The nanobody covered a surface of a Streptomycetaceae PqqD family protein made up of an exposed strand, a neighboring helical face rich in small and nonpolar side chains, and an arginine-rich stretch near the C terminus.

Target: MLTVAPGVHHAHVGGQTAILNVGTGRWVMLDPAASRIWQAIVLRGGVEGLAEEIAIPSGADTAAVHRAIGAAVNGMVDRGLLTDPGALRVRRPWRRKGGGR

Starting nanobody: QVQLVESGGGLVQAGGSLRLSCAASRSIDGLLEMGWYRQAPGKQRELVADISFVNILEYADSVKGRFTIARDNAKNTAYLQMNSLKPEDTAVYYCNAEVFGGREKDLWGQGTQVTVSS

Modelled complex:
């Protein structure tokens, strides 16, 4: 079950989502497609069935939509926007340190 | 080996604009994100902006609303439009790309100087 992480605030504006992570001092902007994923997580705790909900009415490839959703969710977790007690989080050092000295 | 090539830096007056480009020397398999970091003298390198494969955009609070990141998938190129530049934006700007899987690792450009005069 995915939930919004502590210190993360969000608002839906003009079909997009703006997210502020107070802990990192960073803003994340989601376009309409990623906003739909975010809203499903906030309302339902996950993305079960979402790929089919998107793909079937639009005629899109369901497997491709599954992969896009997975990539978006991983991106949200990696940025500290979501927490899942059963999931491993991968932190990316380059976001906190340059590749150098 | 894939290299990132930055361009578009330089000297500009406060209130002015610059557009940075970062192009991969060849196609990058498994590209996940492209972004920009900056480092001013005596300071730690900090994230400026990042765009993921699925168009999740991330900005430092200090540039939100003034800078815009975009990507051209066909050209493997990221662009950073920097508007309303301030002297505190003066730094070396480094392009970064993150690649999924295997032996390919985070890629960094050599950096481009941006200097904003009052």
């Amino acid at each position: 079950m995915l939930t919004v992480a502590p210190g993360v605030h969000h608002a839906h504006v003009g079909g997009q989502t703006a997210i502020l992570n107070v802990g990192t001092g960073r803003w994340v902007m989601l376009d309409p497609a990623a906003s739909r994923i975010w809203q499903a997580i906030v309302l339902r705790g996950g993305v079960e069935g979402l790929a089919e909900e998107i793909a079937i009415p639009s005629g899109a490839d369901t497997a491709a939509v599954h992969r896009a959703i997975g990539a978006a969710v991983n991106g949200m977790v990696d940025r500290g926007l979501l927490t899942d007690p059963g999931a491993l989080r991968v932190r990316r050092p380059w976001r906190r340190k340059g590749g150098g000295r | 080996q894939v290299q990132l090539v930055e361009s578009g830096g330089g000297l500009v007056q406060a209130g002015g604009s610059l557009r940075l480009s970062c192009a991969a020397s060849r196609s990058i398999d498994g590209l996940l994100e492209m972004g920009w970091y900056r480092q001013a003298p005596g300071k730690q390198r900090e994230l400026v902006a990042d765009i993921s494969f699925v168009n999740i955009l991330e900005y430092a609070d200090s540039v939100k609303g003034r800078f815009t990141i975009a990507r051209d998938n066909a050209k493997n190129t990221a662009y950073l439009q920097m508007n309303s530049l301030k002297p505190e934006d003066t730094a070396v700007y480094y392009c970064n790309a993150e690649v999924f899987g295997g032996r390919e690792k985070d890629l960094w450009g050599q950096g481009t100087q941006v200097t904003v005069s009052s």

Residues are numbered sequentially along each chain, with no antibody numbering scheme. Every structure and binding outcome here is a computational prediction, not an experimental measurement.

In the starting model, the binder's CDR2 ran along the target strand, with residues 57 and 59 making backbone hydrogen bonds to target Met29 and Trp27. The binder's Phe53, Val54 and Ile56 lay against the helical face, while its Glu33, Asp50 and Glu58 formed salt bridges with target Arg79. Each mutant was built on the best design so far, called the baseline, and compared with it.

## Positions 56 and 59

Changing Ile56 to Val and Tyr59 to Phe, both in CDR2, gave a mutant that scored far below the baseline. Ile56 had packed against target Leu30, Ala72 and Arg79, while Tyr59 had rested on target Met29. The mutant had no reliable pose, so new contacts could not be assigned. It lacked only a methyl and a hydroxyl group, and this pairing could not say which loss mattered.

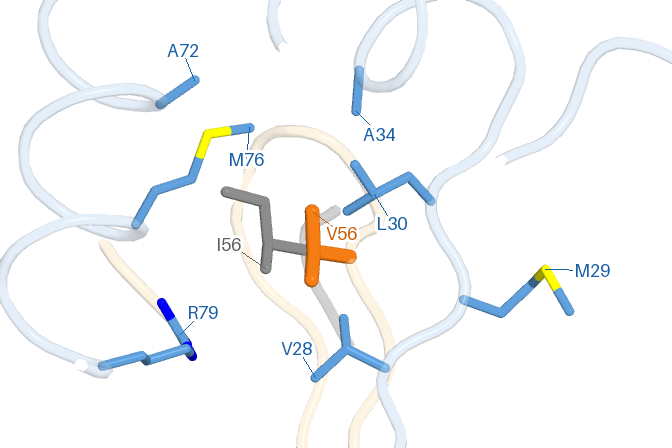
Ile56 to Val near target Leu30, Ala72 and Arg79, with the old side chain gray, the new one orange and target residues blue. Here and below, any dashes link polar atoms that lie close in one sampled model; the discussion ignores those that don't recur across predictions.

## Position 98

Glu98 to Asp, in CDR3, was favored by the calculation and entered the baseline. The substitution kept the charge and shortened the side chain. Both residues only grazed target Trp94, so the contacts did not explain the gain.

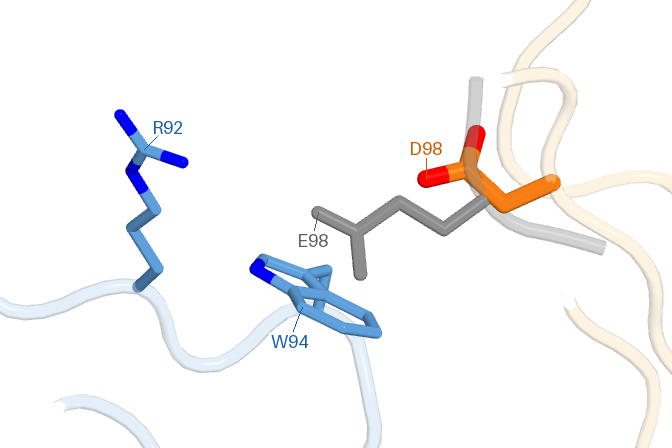
Glu98 to Asp beside target Arg92 and Trp94.

## Position 59

Tyr59 to Phe on its own scored level with the baseline, and Tyr stayed. The pose shifted, but Phe kept the backbone hydrogen bond to target Trp27 and the packing on Met29. The hydroxyl therefore seemed dispensable, which pointed to Val56 as the likelier problem in the first mutant.

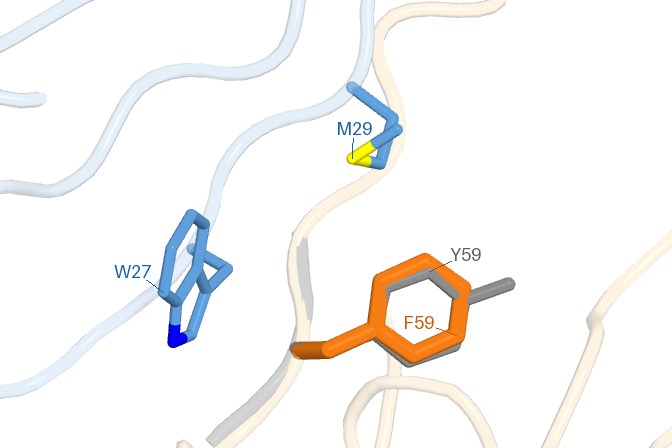
Tyr59 to Phe beside target Trp27 and Met29.

## Position 56

Ile56 to Glu was predicted to diminish binding sharply. Ile had sat among target Leu30, Ala72, Met76 and Arg79, and with Glu the nanobody could no longer be placed with confidence. Stripping water from a carboxylate in such nonpolar surroundings probably cost more than the nearby arginine could repay. Together with the Val mutant, this suggested a need for both the size and the hydrophobicity of Ile.

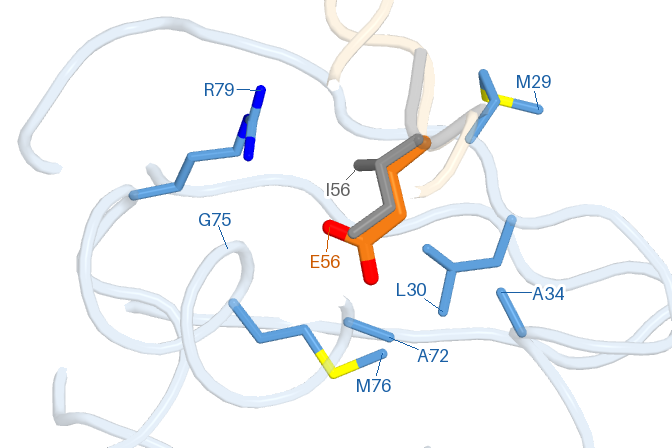
Ile56 to Glu, laid onto the earlier pose, among target Leu30, Ala72, Met76 and Arg79.

## Positions 33 and 59

Glu33 to Asp in CDR1, combined with Tyr59 to Val, was strongly disfavored by the calculation. Glu33 had formed a salt bridge with target Arg79 and packed on Trp94; the mutant yielded no dependable pose. A shorter acid might have fallen short of the arginine, and Val might have covered target Met29 less well than a ring, but the two effects could not be separated.

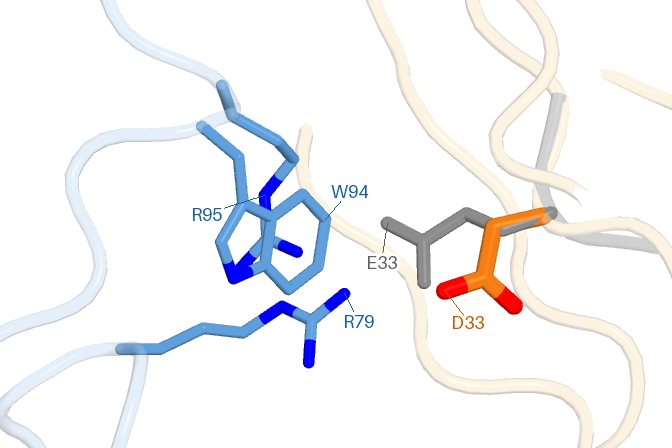
Glu33 to Asp, laid onto the earlier pose, near target Arg79, Trp94 and Arg95.

## Positions 101 and 106

With Gly101 to Asp and Asp106 to Asn, both in CDR3, the modelled interface improved, and the pair was carried forward. Residue 101 made no lasting target contact before or after, and residue 106 lost its faint touch on target Trp94. The pair relocated a negative charge within the loop and the pose shifted, but no contact accounted for the gain and neither substitution could be credited alone.

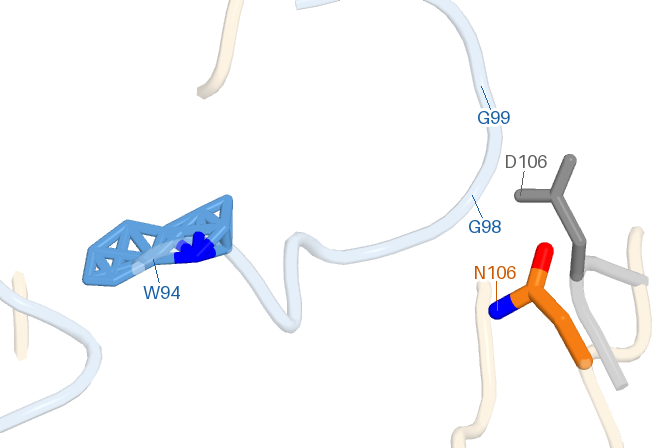
Asp106 to Asn near target Trp94, Gly98 and Gly99.

## Position 57

Leu57 to Arg, in CDR2, was predicted to boost binding and joined the baseline. Arg kept the backbone hydrogen bond to target Met29 but gave up the packing that Leu had made on it. A positive charge may have suited the neighborhood of target Asp31, although no salt bridge appeared.

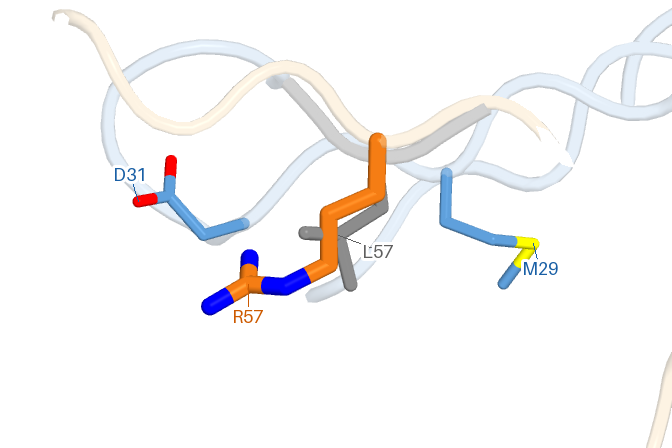
Leu57 to Arg beside target Met29 and Asp31.

## Position 53

The CDR2 substitution Phe53 to Glu scored above the baseline and was retained. Glu packed on target Ala71 as Phe had, so that contact did not seem to require a ring. The acid may have benefited from the target's nearby arginines, such as Arg92, though it paired with none directly.

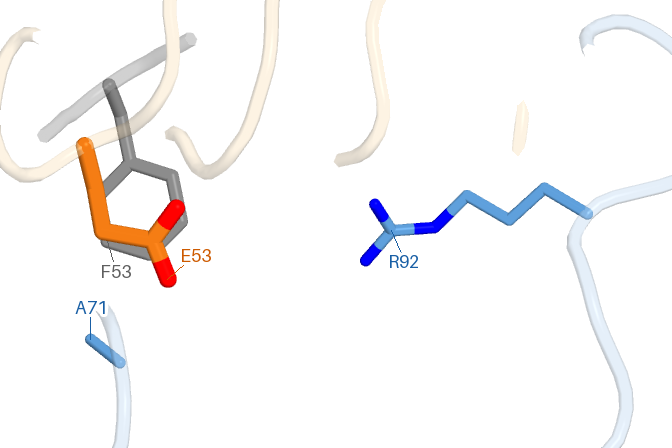
Phe53 to Glu near target Ala71 and Arg92.

## Position 104

Glu104 to Asp, in CDR3, was computed to be neutral and was not adopted. The shorter side chain traded a salt bridge with target Arg92 for packing on Trp94. Either the two contacts were of similar value or neither contributed much.

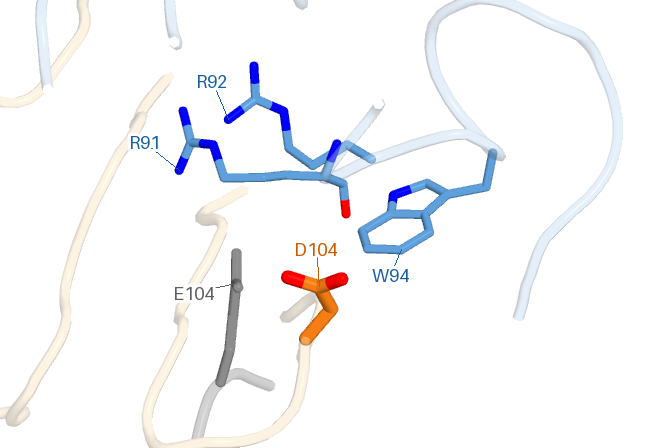
Glu104 to Asp near target Arg91, Arg92 and Trp94.

## Position 106

Asn106 to Tyr left the modelled interface about as good as before, so Asn remained. In the current baseline Asn106 packed on target Trp94, whereas Tyr only brushed it. Offering the tryptophan an aromatic partner produced no useful stacking.

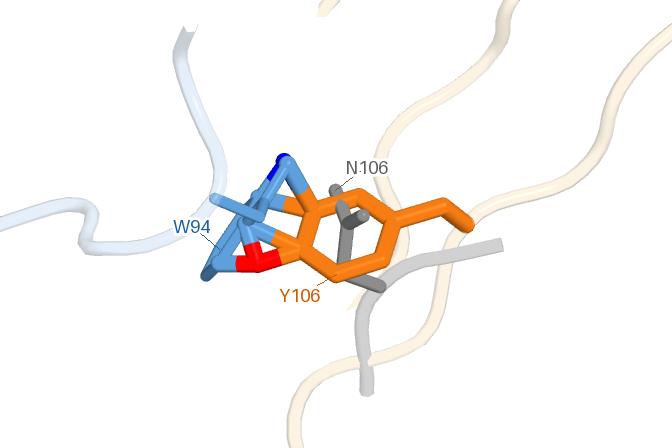
Asn106 to Tyr beside target Trp94.

## Position 98 again

The calculation had no real preference when Asp98 was changed to Ser, and Asp was kept. By this stage Asp98 packed on target Arg92 and formed a salt bridge with it; Ser made only a glancing contact with target Pro93. The bridge thus seemed expendable, and the earlier gain over Glu may have owed more to a shorter side chain than to ion pairing.

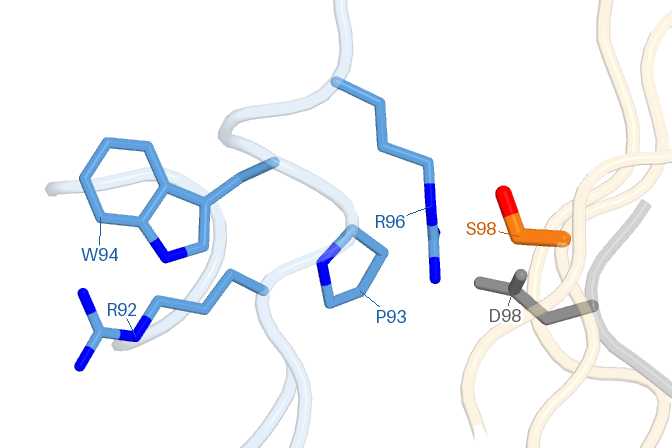
Asp98 to Ser near target Arg92, Pro93 and Trp94.

## Position 104 again

Glu104 to Thr scored about the same as the baseline, which stood. The salt bridge to target Arg92 disappeared with no persistent contact in its place. Since Glu, Asp and Thr all fared alike, this position probably contributed little, as is common for ion pairs exposed to water.

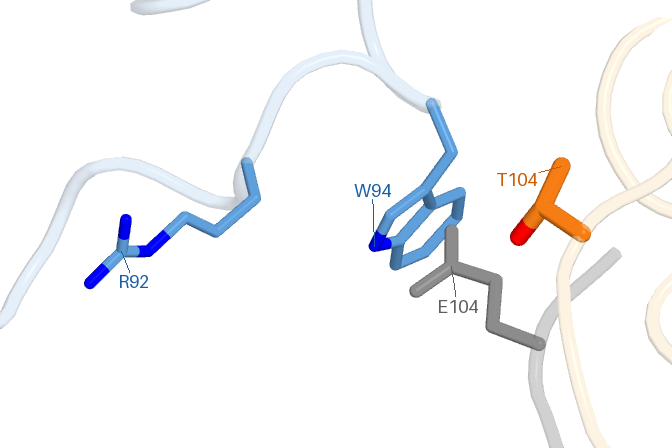
Glu104 to Thr near target Arg92 and Trp94.

## Position 59 again

Tyr59 to Asp was computed to be highly unfavorable. The backbone hydrogen bond to target Trp27 survived, but the packing on Met29 was lost. Given that Phe had been tolerated, the likely requirement was a ring lying over the methionine, which a small charged side chain could not supply.

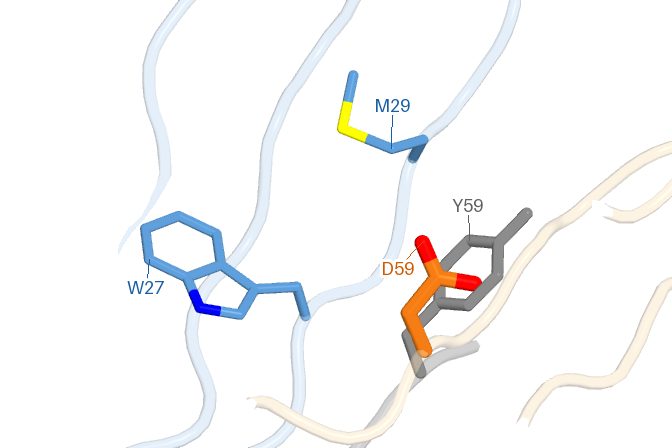
Tyr59 to Asp beside target Trp27 and Met29.

## Positions 50 and 54

When Asp50 was changed to Tyr and Val54 to Ala, both in CDR2, the modelled interface deteriorated severely. Tyr50 packed on target Arg79 in place of the salt bridges that Asp had made to Arg79 and Arg95, while Ala54 still met target Ala71 and Ala72. The pose shifted: binder Glu33 lost its bridge to Arg79, Glu53 left Ala71, and Ile56 exchanged Arg79 for target Gly75. Disruption of the acidic cluster around Arg79 was a plausible cause, but the smaller residue at 54 may have contributed.

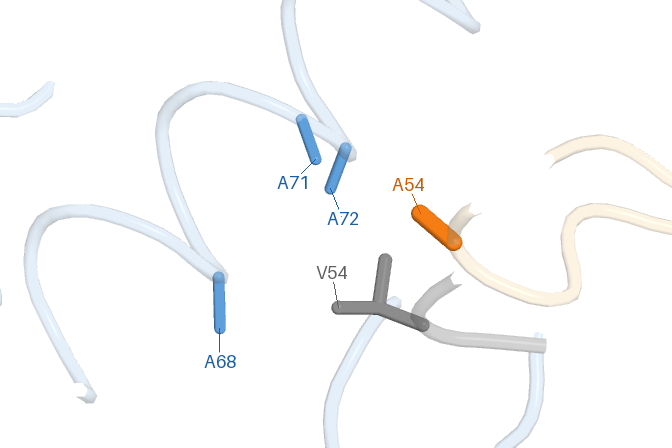
Val54 to Ala against target Ala68, Ala71 and Ala72.

## Positions 52 and 55

The CDR2 pair Ser52 to Leu and Asn55 to Lys fell far below the baseline in score. Ser52 had just reached target Arg79, and Leu added only light touches on Ala71 and Gly75. Lys55 replaced a marginal contact with target Met29 by packing and a backbone hydrogen bond on Asp31. Meanwhile, binder Glu53 and Val54 lost target Ala71, and Ile56 lost Arg79. The new contact apparently did not make up for a poorer fit against the helix, whichever substitution caused it.

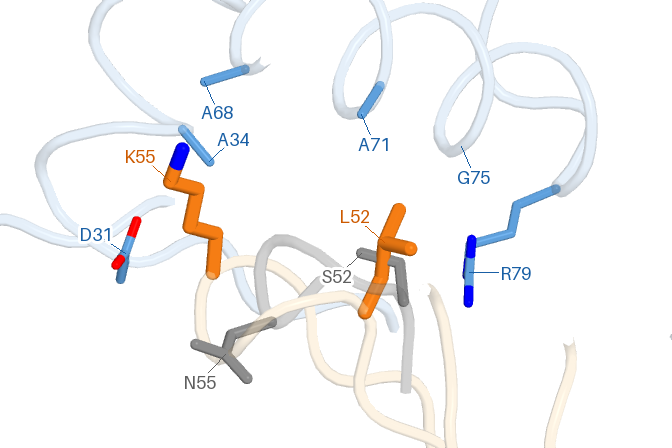
Asn55 to Lys and Ser52 to Leu near target Asp31, Ala71, Gly75 and Arg79.

## Position 57 again

Arg57 to Asp was heavily disfavored by the calculation. The backbone hydrogen bond to target Met29 persisted, and binder Phe100 even gained packing on target Trp94, so lost contacts offered no explanation. The order of Arg above Leu, with Asp far below Arg, was consistent with an electrostatic influence from target Asp31. Asp is also a poor strand former, which may have mattered here.

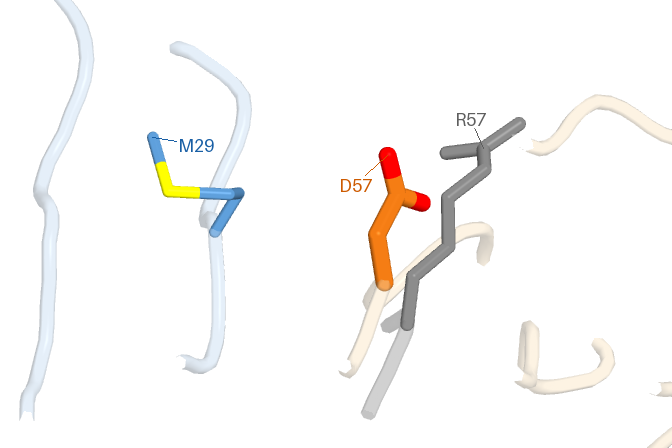
Arg57 to Asp beside target Met29.

## Positions 51 and 57

A large drop in binding was predicted for Ile51 to Trp with Arg57 to Val, both in CDR2. Residue 51 lost its slight contact with target Arg79, while Val57 kept the backbone bond to Met29. In the shifted pose, binder Glu33 gained a salt bridge to target Lys97, and Asn55 packed on and hydrogen-bonded to target Asp31. However, binder Glu53 left Ala71 and Ile56 left Met76. The bulky Trp may have distorted CDR2, though its effect could not be told apart from the loss of Arg57.

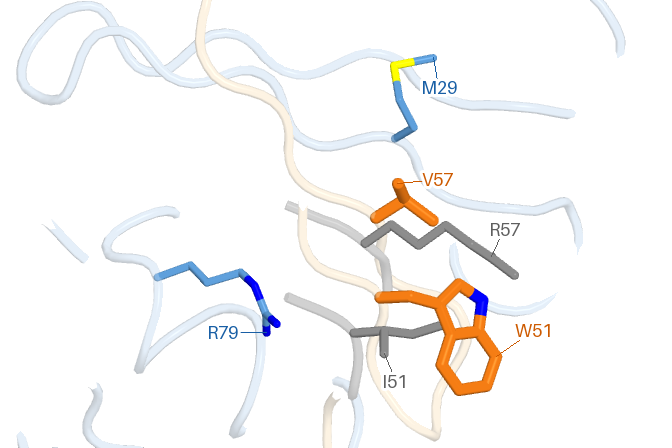
Arg57 to Val and Ile51 to Trp near target Met29 and Arg79.

## Positions 57 and 58

Arg57 to Tyr together with Glu58 to Met, in CDR2, was computed to be unfavorable. Tyr57 preserved the backbone bond to target Met29. Met58 packed on target Arg26, Val28 and Arg79 as Glu had, but could not form its salt bridges to Arg26, Arg79 and Arg95, and binder Ile56 also lost contact with Arg79. Shape without charge seemed insufficient at 58, although removing Arg57 may have shared the responsibility.

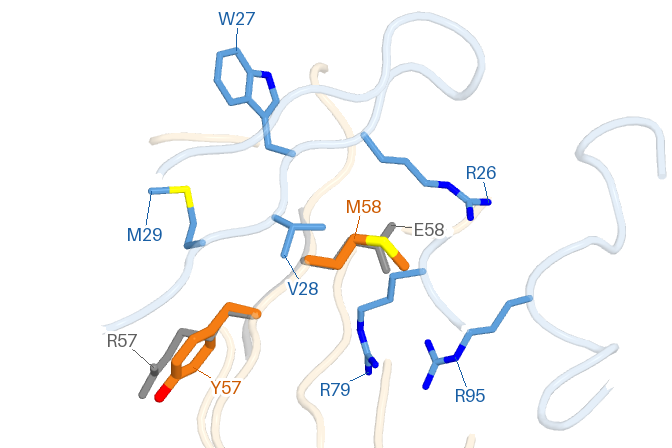
Glu58 to Met and Arg57 to Tyr near target Arg26, Val28, Met29, Arg79 and Arg95.

## What the target favored

The best design carried Phe53 to Glu, Leu57 to Arg, Glu98 to Asp, Gly101 to Asp and Asp106 to Asn. It scored far above the starting nanobody, and its interface was predicted with confidence.

Final nanobody: QVQLVESGGGLVQAGGSLRLSCAASRSIDGLLEMGWYRQAPGKQRELVADISEVNIREYADSVKGRFTIARDNAKNTAYLQMNSLKPEDTAVYYCNADVFDGREKNLWGQGTQVTVSS

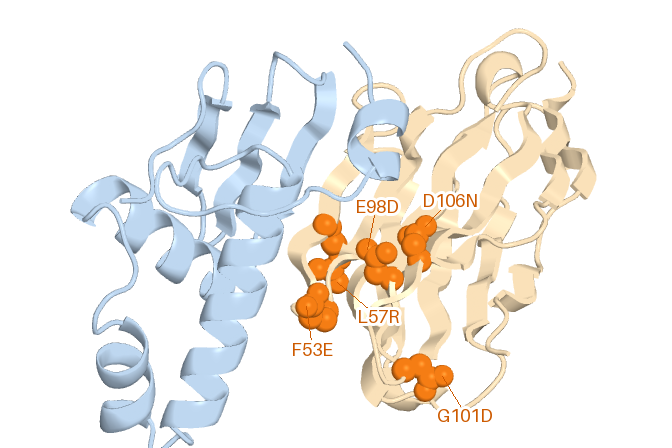
The final complex, with the target pale blue, the binder pale orange and side chains that differ from the start as orange spheres.

The predictions favored a binder anchored by CDR2, paired through its backbone with target Trp27 and Met29 and flanked by framework Leu47, Asp61 and Lys64 on target Gly25 to Trp27. Position 56 was best served by Ile, set among target Leu30, Ala72, Met76 and Arg79. Position 59 called for an aromatic ring over Met29, either Tyr or Phe. Arg was preferred at 57, and Glu over Phe at 53, beside Val54 on the helix.

The favored designs also kept binder Glu33, Asp50 and Glu58 around target Arg79 and Arg95, although these acids were only ever changed alongside other residues. CDR3 was more forgiving, and either of its salt bridges to target Arg92 could be removed singly at no clear predicted cost.

Despite the target's many arginines, the calculation did not reward acids everywhere: they were strongly disfavored at binder positions 56, 57 and 59. It also argued, from paired substitutions, against added bulk at 50 to 52 and against changes that loosened the fit of CDR2 on the helical face.